# Substitutions in a nanobody against ribonuclease VapC

Target, ribonuclease VapC from Microcella: MIVVDASVLVALVSGSAEEVGRAAAALEEEPHWVVPEHTMIECVSAMRSMTLRGAMRTGRLADDVQQLVDLHLDVWPTEPLLGRVIALMQNVSAFDAAYLALAEELSAPFVTLDRRLASVPGIRCTVRVPGADDLSPSPRR

Starting nanobody, numbered sequentially along the chain: QVQLQESGGGLVQAGGSLRLSCAASGSLSSFIFVGWYRQAPGKQREFVAISKGDDTHYAGSVKGRFTISRDNAKNTVYLQMNSLEPEDTAVYYCNVAYGRTFYWGQGTQVTVSA

The predicted pose of the binder on its target:
């Protein structure tokens, strides 16, 4: 299983062809994608921001949100994680801390497009950041 | 379960052209994206081209020479390869994303002789 950042999901669903390729390379090895409770709204908020800056047509928003829903993500409660979120918040936002805390709880890798999250002091999970050359995923067979 | 079958590979002289085809068992419009990758002997598989909606992206080494396209009515993805070079010699794989699953074809061999 992997914990997946909203940035990776938005890139997969609403990104450019280049962005979707990077997201796909990060996700292809593991089909079990886990997220904290806030992730769906976080994705929708990011997609709205894309329409406001012209990176995405407003007419695609409902279809892209439906595509996100159809991923059937494994959504985990955030309340049990709040103690660890508070401990991490000194170095990251609470939203980012929720992903890190969930990944620690599950002993699972955290997949994100933000390389800065790989060097957060005191994290107890592996952080995986796809690079530009990660468009060459391994075959599963 | 999506099945993909590549065809159109073969032996061609440098400067020549080939068109690869990938027939899909599912509707192309239901895929998040469709793409082409290649693997040369002893090398890691590398990205070639990807199509998502109306948008496309190419590896720098093939940009301007290769074109990805699709025919939704035939559920077929194409890779038109022009001005082929010996460095393009590889097994070419079709790839699609459907839901949380990434499907790969068996590959088709392209060999470009000097």
């Amino acid at each position: 299983m992997i914990v997946v950042d909203a940035s990776v999901l938005v890139a997969l669903v609403s990104g450019s062809a280049e962005e979707v390729g990077r997201a796909a390379a990060a996700l292809e090895e593991e089909p079990h994608w886990v997220v904290p409770e806030h992730t769906m709204i976080e994705c929708v908020s990011a997609m709205r921001s894309m329409t406001l800056r012209g990176a995405m047509r407003t007419g695609r928003l409902a279809d892209d949100v439906q595509q996100l829903v159809d991923l059937h993500l494994d959504v985990w409660p955030t309340e049990p994680l709040l103690g660890r979120v508070i401990a991490l918040m000194q170095n990251v936002s609470a939203f980012d801390a929720a992903y890190l805390a969930l990944a620690e709880e599950l002993s699972a890798p955290f997949v994100t497009l933000d390389r800065r999250l790989a060097s957060v002091p005191g994290i107890r999970c592996t952080v995986r950041v796809p690079g530009a050359d990660d468009l060459s995923p391994s075959p599963r067979r | 379960q999506v099945q993909l079958q590549e065809s159109g590979g073969g032996l061609v002289q440098a400067g020549g052209s080939l068109r690869l085809s990938c027939a899909a068992s599912g509707s192309l419009s239901s895929f998040i994206f469709v793409g082409w990758y290649r693997q040369a002997p002893g090398k890691q598989r590398e990205f070639v081209a990807i199509s998502k909606g109306d948008d496309t992206h190419y590896a720098g080494s093939v940009k301007g020479r290769f074109t990805i396209s699709r025919d939704n009515a035939k559920n077929t993805v194409y890779l038109q390869m022009n001005s082929l070079e010996p460095e393009d010699t590889a097994v070419y794989y079709c790839n699609v994303a459907y839901g949380r699953t990434f499907y790969w074809g068996q590959g088709t061999q392209v060999t470009v002789s000097a």

All structures and outcomes here were computed, and none has been tested experimentally.

1. Changing Lys52 to Glu in the nanobody's CDR2 was predicted to weaken binding severely. The lysine had hydrogen-bonded to the target's Val13 backbone and rested against Val20, whereas the variant could not be placed reliably. With target Arg60 nearby, an acid might have seemed suitable, but the lysine's contacts apparently mattered more than its charge mismatch. The starting design remained the reference.

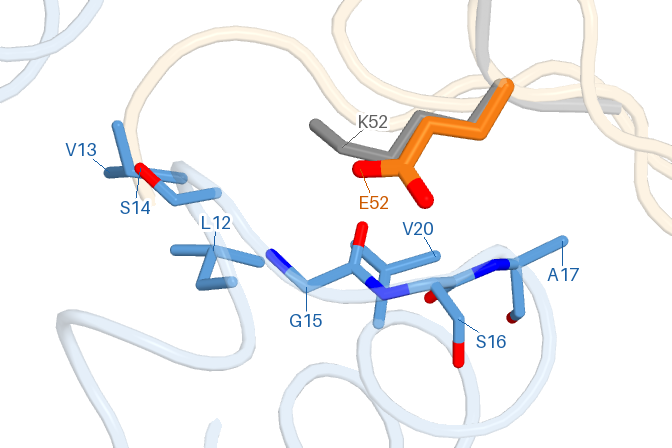
Lys52 to Glu overlaid on the earlier pose near target Val13 and Val20, with the old side chain gray, the new one orange and target residues blue. In every panel, a dashed line is a polar contact in that particular model; a bond that most other predictions lack is treated as absent in the text.

2. Gly53 to Tyr, also in CDR2, raised predicted affinity and gave a new reference. Glycine had made no lasting contact, while tyrosine lay against target Arg60 and hydrogen-bonded to Asp64. A ring tipped with a hydroxyl probably suited this charged patch by offering both packing and a polar partner.

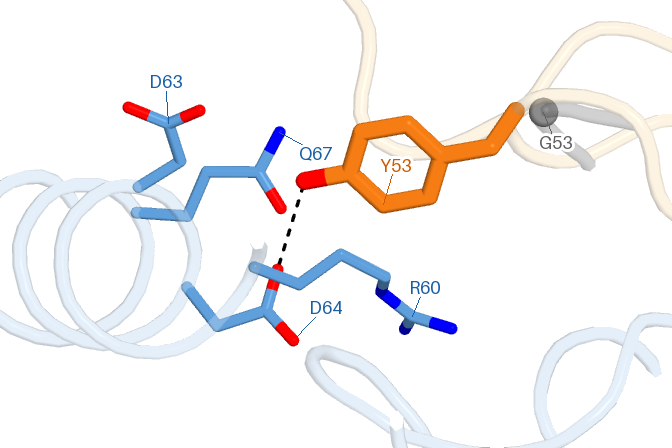
Gly53 to Tyr beside target Arg60 and Asp64.

3. With Asp54 to Leu and Phe102 to Met together, predicted affinity fell sharply, and both were discarded. Asp54 had formed a salt bridge with target Arg57, and Phe102 in CDR3 had covered target Ala24, Leu27, Glu28 and Trp33. No convincing complex emerged, and losing either the charge or the ring could have been responsible.

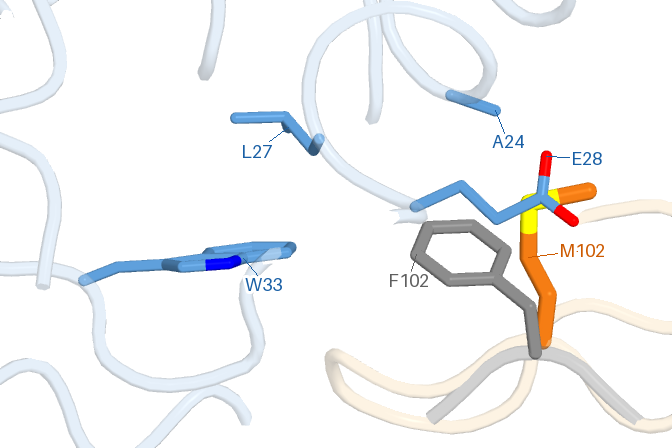
Phe102 to Met overlaid on the earlier pose, with target Ala24, Leu27, Glu28 and Trp33.

4. Ile50 to Gln with Asp54 to Asn badly underperformed the reference in silico. The pair made the CDR2 contact with target Ala17 and Val20 polar and removed the charge facing target Arg57. The binding mode became uncertain. Asp54 had been replaced here and in step 3, but never alone.

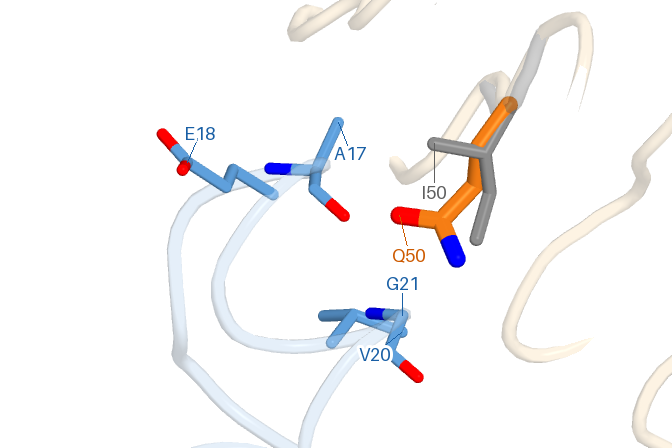
Ile50 to Gln overlaid on the earlier pose, near target Ala17 and Val20.

5. His57 to Phe in CDR2 and Ala97 to Met in CDR3 were jointly predicted to strengthen binding, and both entered the reference. Phe57 kept histidine's contacts with target Ala17 and Glu18 and added Leu135. Met97 reached target Leu12 and Trp33, where alanine had made no stable contact. Both plausibly buried more hydrophobic surface. Nanobody Tyr37 also gained a hydrogen bond to the target's Leu135 backbone, although Phe102 lost target Leu27 and Trp33.

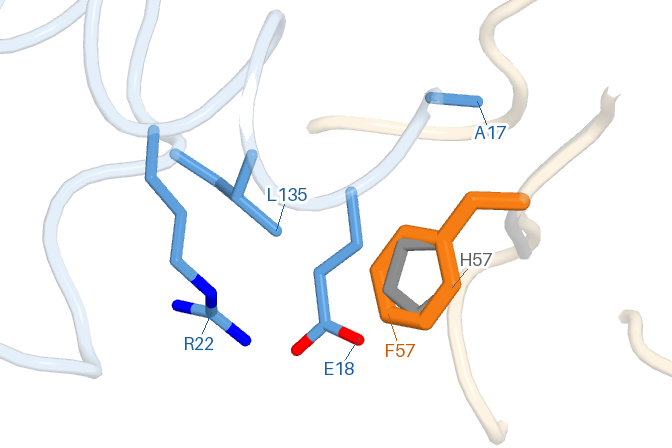
His57 to Phe with target Ala17, Glu18 and Leu135.

6. Lys52 to Tyr combined with Arg100 to Ile was predicted to be strongly deleterious and was dropped. Lys52 had hydrogen-bonded to target Gln67 and the Val13 backbone, and Arg100 in CDR3 to the target backbone at Pro31, Leu71 and His72. In a shifted pose, their replacements offered only packing: Tyr52 against target Ser16, Ala17 and Val20, and Ile100 against target Leu12, Val13 and Leu71. The lost hydrogen bonds were a likely cause.

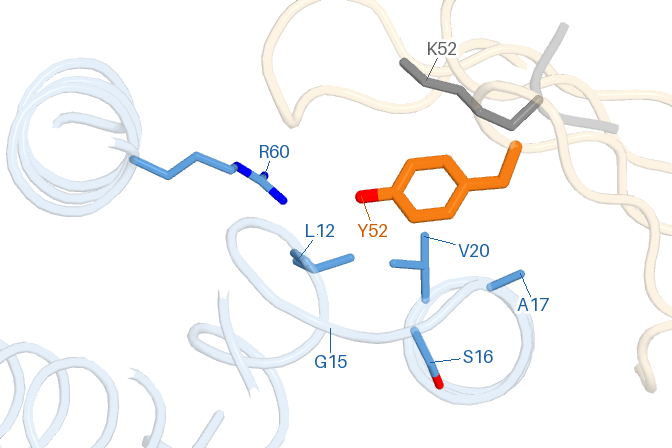
Lys52 to Tyr near target Ser16, Ala17 and Val20, with the old binder overlaid on the new pose.

7. Phe31 to Leu in CDR1 left predicted affinity essentially unchanged, so the reference stood. Both residues hydrogen-bonded to target Gln67 through their own backbone, which presumably made the side chain unimportant.

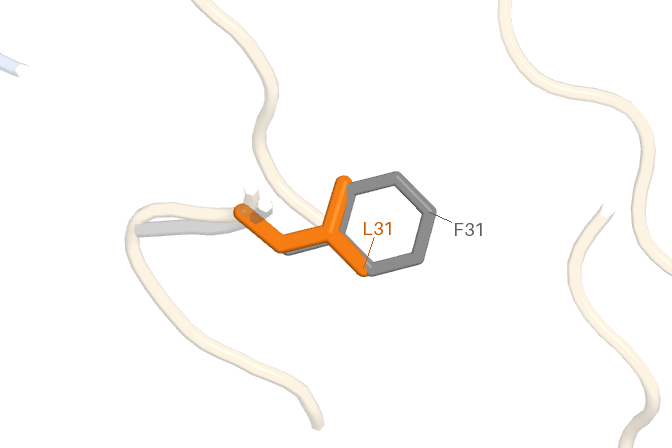
Phe31 to Leu, with no target residue close enough to draw.

8. Phe33 to Tyr with Lys52 to Asn outperformed the reference in silico and replaced it. The CDR1 ring still sat on target Ala24 and Val20. Asn52 stayed against target Ala17 and Val20 but bonded to the Gly15 backbone instead of Val13 and Gln67. Nanobody Phe102 moved from target Glu28 to Glu29, which gained a hydrogen bond from framework Trp104, while nanobody Phe31 and Tyr53 lost their hydrogen bonds. A compact, neutral amide may have suited the target loop, though neither substitution was tested alone.

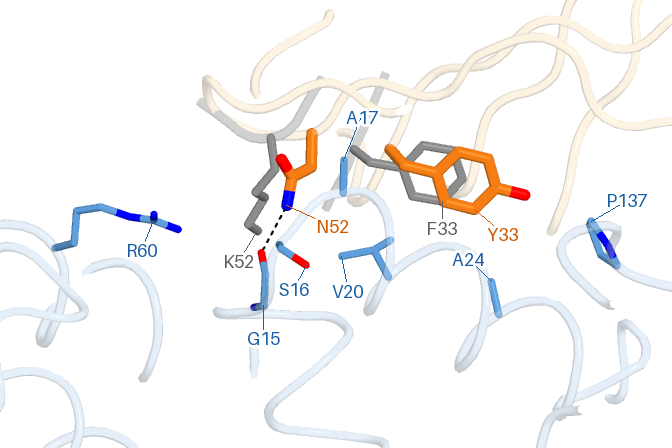
Lys52 to Asn and Phe33 to Tyr with target Gly15, Ala17, Val20 and Ala24.

9. Ile32 to Met in CDR1 was predicted to be neutral and was not kept. Methionine retained the contact with target Leu12 and extended to Gln67 and Leu71, but nanobody Arg100 stopped packing against that same Leu71. The gain and loss may have cancelled.

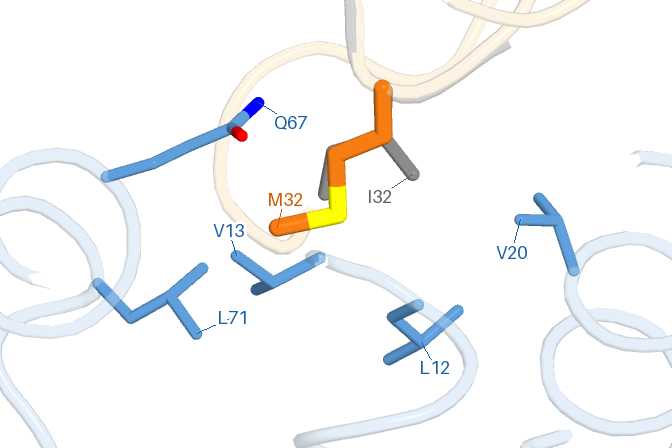
Ile32 to Met among target Leu12, Gln67 and Leu71.

10. After Asp55 to His and Asn95 to Trp, predicted affinity decreased steeply from the reference. Asp55 in CDR2 had touched target Ala17 and hydrogen-bonded to its backbone, while Asn95 in CDR3 had no regular target partner. The variant found no dependable placement, perhaps because that bond was lost or because tryptophan crowded the nanobody's own structure.

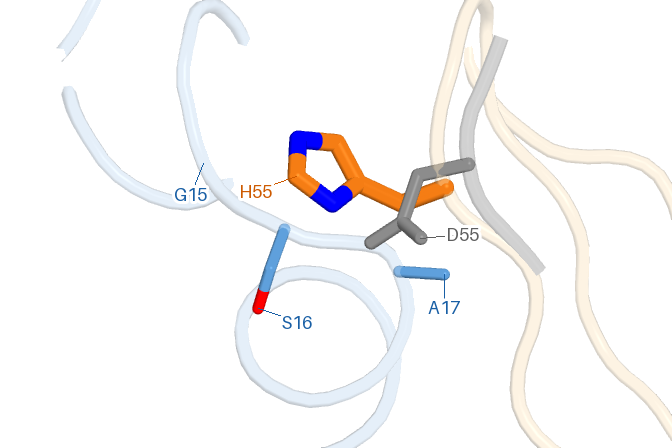
Asp55 to His overlaid on the earlier pose, beside target Gly15, Ser16 and Ala17.

11. Tyr33 to Leu with Met97 to Leu matched the reference in silico without replacing it. Leu33 held target Val20 but lost Ala24, and Leu97 only grazed target Leu12 and lost Trp33. Nanobody Arg100 gained packing against target Pro31. The thinner contacts did not readily explain the unchanged outcome.

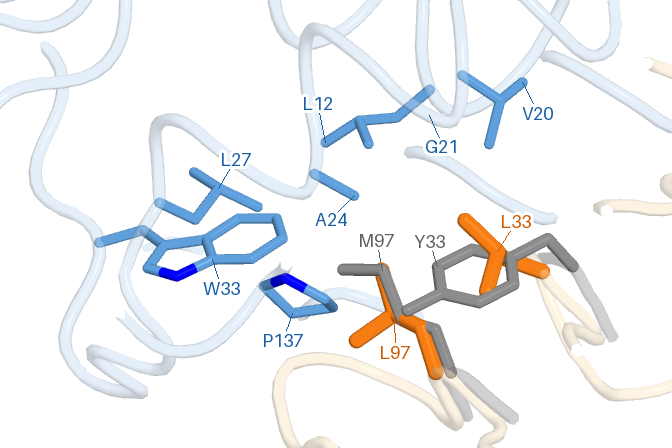
Tyr33 to Leu and Met97 to Leu with target Leu12, Val20, Ala24 and Trp33.

12. Val34 to Thr in CDR1 made no appreciable difference to predicted binding. Neither residue engaged the target consistently, and their similar shapes probably made the exchange easy. Valine stayed.

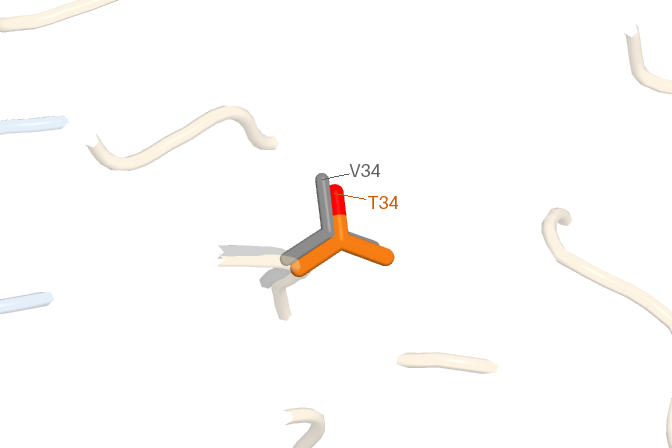
Val34 to Thr, with no target residue within drawing range.

13. Phe57 to Ile together with Arg100 to Val was predicted to weaken binding, and neither was retained. Ile57 kept target Ala17 and Glu18 but no longer reached Leu135. Val100 lay against target Pro31 and Trp33 without arginine's hydrogen bonds to the Pro31 and Leu71 backbone. Nanobody Ile50 also left target Ala17. Any of these losses could have contributed.

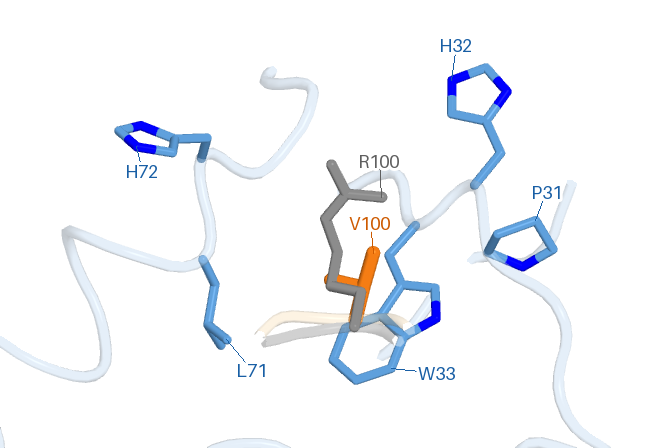
Arg100 to Val near target Pro31, Trp33 and Leu71.

14. Phe57 to Asn alone lowered predicted affinity relative to the reference. Like histidine and isoleucine, asparagine contacted target Ala17 and Glu18 but missed Leu135. This isolated the position and suggested that a large hydrophobic ring helped by spanning the target's helix and its Leu135 loop. A new contact between framework Arg45 and target Pro139 evidently did not compensate.

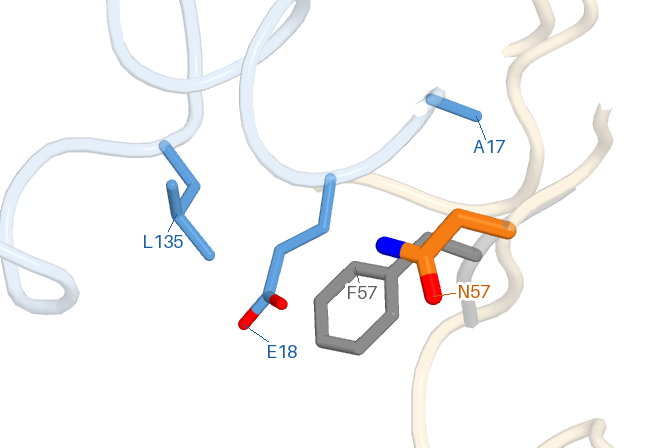
Phe57 to Asn with target Ala17, Glu18 and Leu135.

15. Asn52 to His with Tyr98 to Leu was predicted to be neutral, leaving the reference in place. Histidine preserved asparagine's contacts, added a hydrogen bond to the target's Val13 backbone and touched Ser14. CDR3 position 98 had no persistent contact either way. Gains elsewhere, including the restored bond from Tyr53 to target Asp64, may have been offset as nanobody Phe102 and Trp104 lost target Glu29.

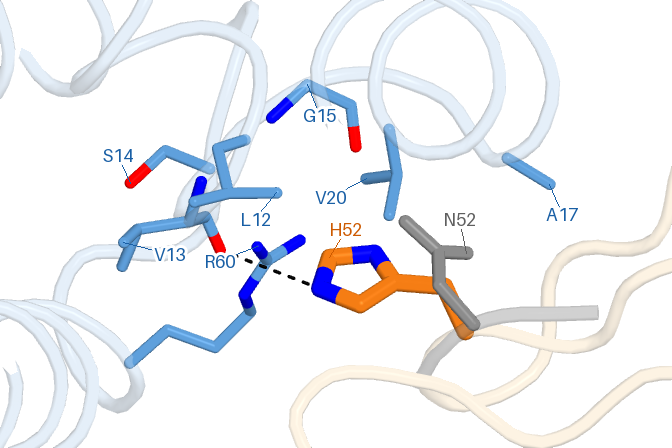
Asn52 to His beside target Val13, Ser14 and Gly15.

16. Asn52 to His, now paired with Met97 to Ile, underperformed in silico and was set aside. Histidine again bonded to the target backbone at Val13 and Gly15, while Ile97 touched target Ala24 in place of Leu12 and Trp33. Since histidine had been tolerated in step 15, isoleucine was the likelier cause. Leucine had also lost contacts here without an overall penalty, so branching close to the backbone may have been the difficulty.

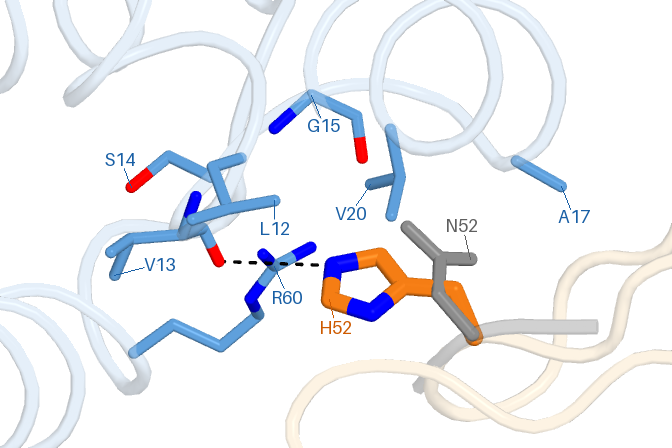
Asn52 to His with target Val13, Gly15, Ala17 and Val20.

17. With Tyr53 to Glu and Arg100 to Asn, predicted affinity held level, and the reference was retained. Glu53 gave up the contact with target Arg60. Asn100 stayed against target Trp33 and bonded to the backbone at Pro31 and His72, where arginine had used Pro31 and Leu71. Set against isoleucine and valine, this suggested that hydrogen bonding mattered more than charge at nanobody position 100.

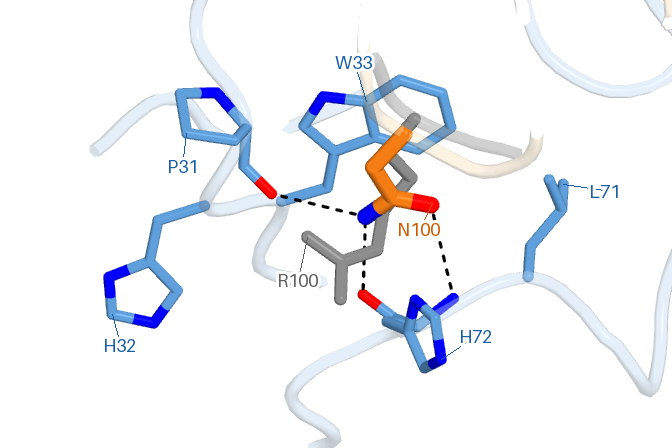
Arg100 to Asn with target Pro31, Trp33 and His72.

The best design came from step 8 and carried Phe33 to Tyr, Lys52 to Asn, Gly53 to Tyr, His57 to Phe and Ala97 to Met. It far outperformed the start in silico, with a confidently predicted interface.

Final sequence: QVQLQESGGGLVQAGGSLRLSCAASGSLSSFIYVGWYRQAPGKQREFVAISNYDDTFYAGSVKGRFTISRDNAKNTVYLQMNSLEPEDTAVYYCNVMYGRTFYWGQGTQVTVSA

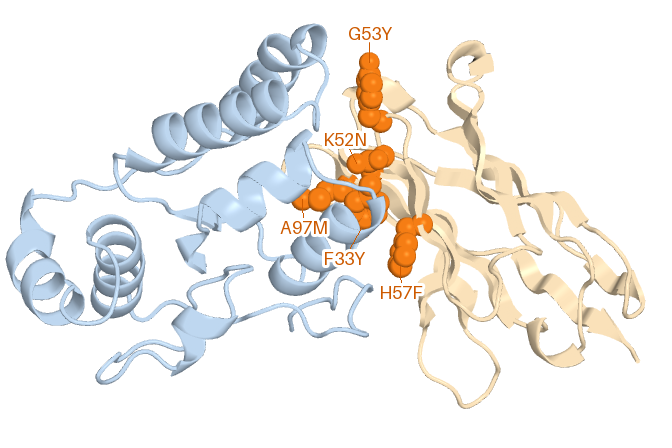
The final complex, with the target pale blue, the nanobody pale orange and side chains that differ from the start as orange spheres.

The predictions favored hydrophobic packing combined with hydrogen bonds to the target's backbone. In CDR2, the clearest preference was for Phe57, bridging target Ala17 and Glu18 to Leu135. Nanobody position 52 suited a hydrogen-bond donor such as Asn or His facing the target's Gly15 loop, with Ile50 and Asp55 alongside on target Ala17. Tyr53 improved on glycine, though it later appeared replaceable. In CDR3, the favored arrangement had Met97 against target Leu12 and Trp33, a donor such as Arg or Asn at 100, and Phe102 on the target helix at Ala24 and Leu27. CDR1 tolerated the modest changes tried.

The predictions argued directly against Glu52 and Asn57 in the nanobody. Less certainly, because the evidence came from paired substitutions, they disfavored Tyr52, Ile57, Ile97, Trp95, aliphatic residues at 100, and the replacements tried for Ile50, Asp54, Asp55 and Phe102.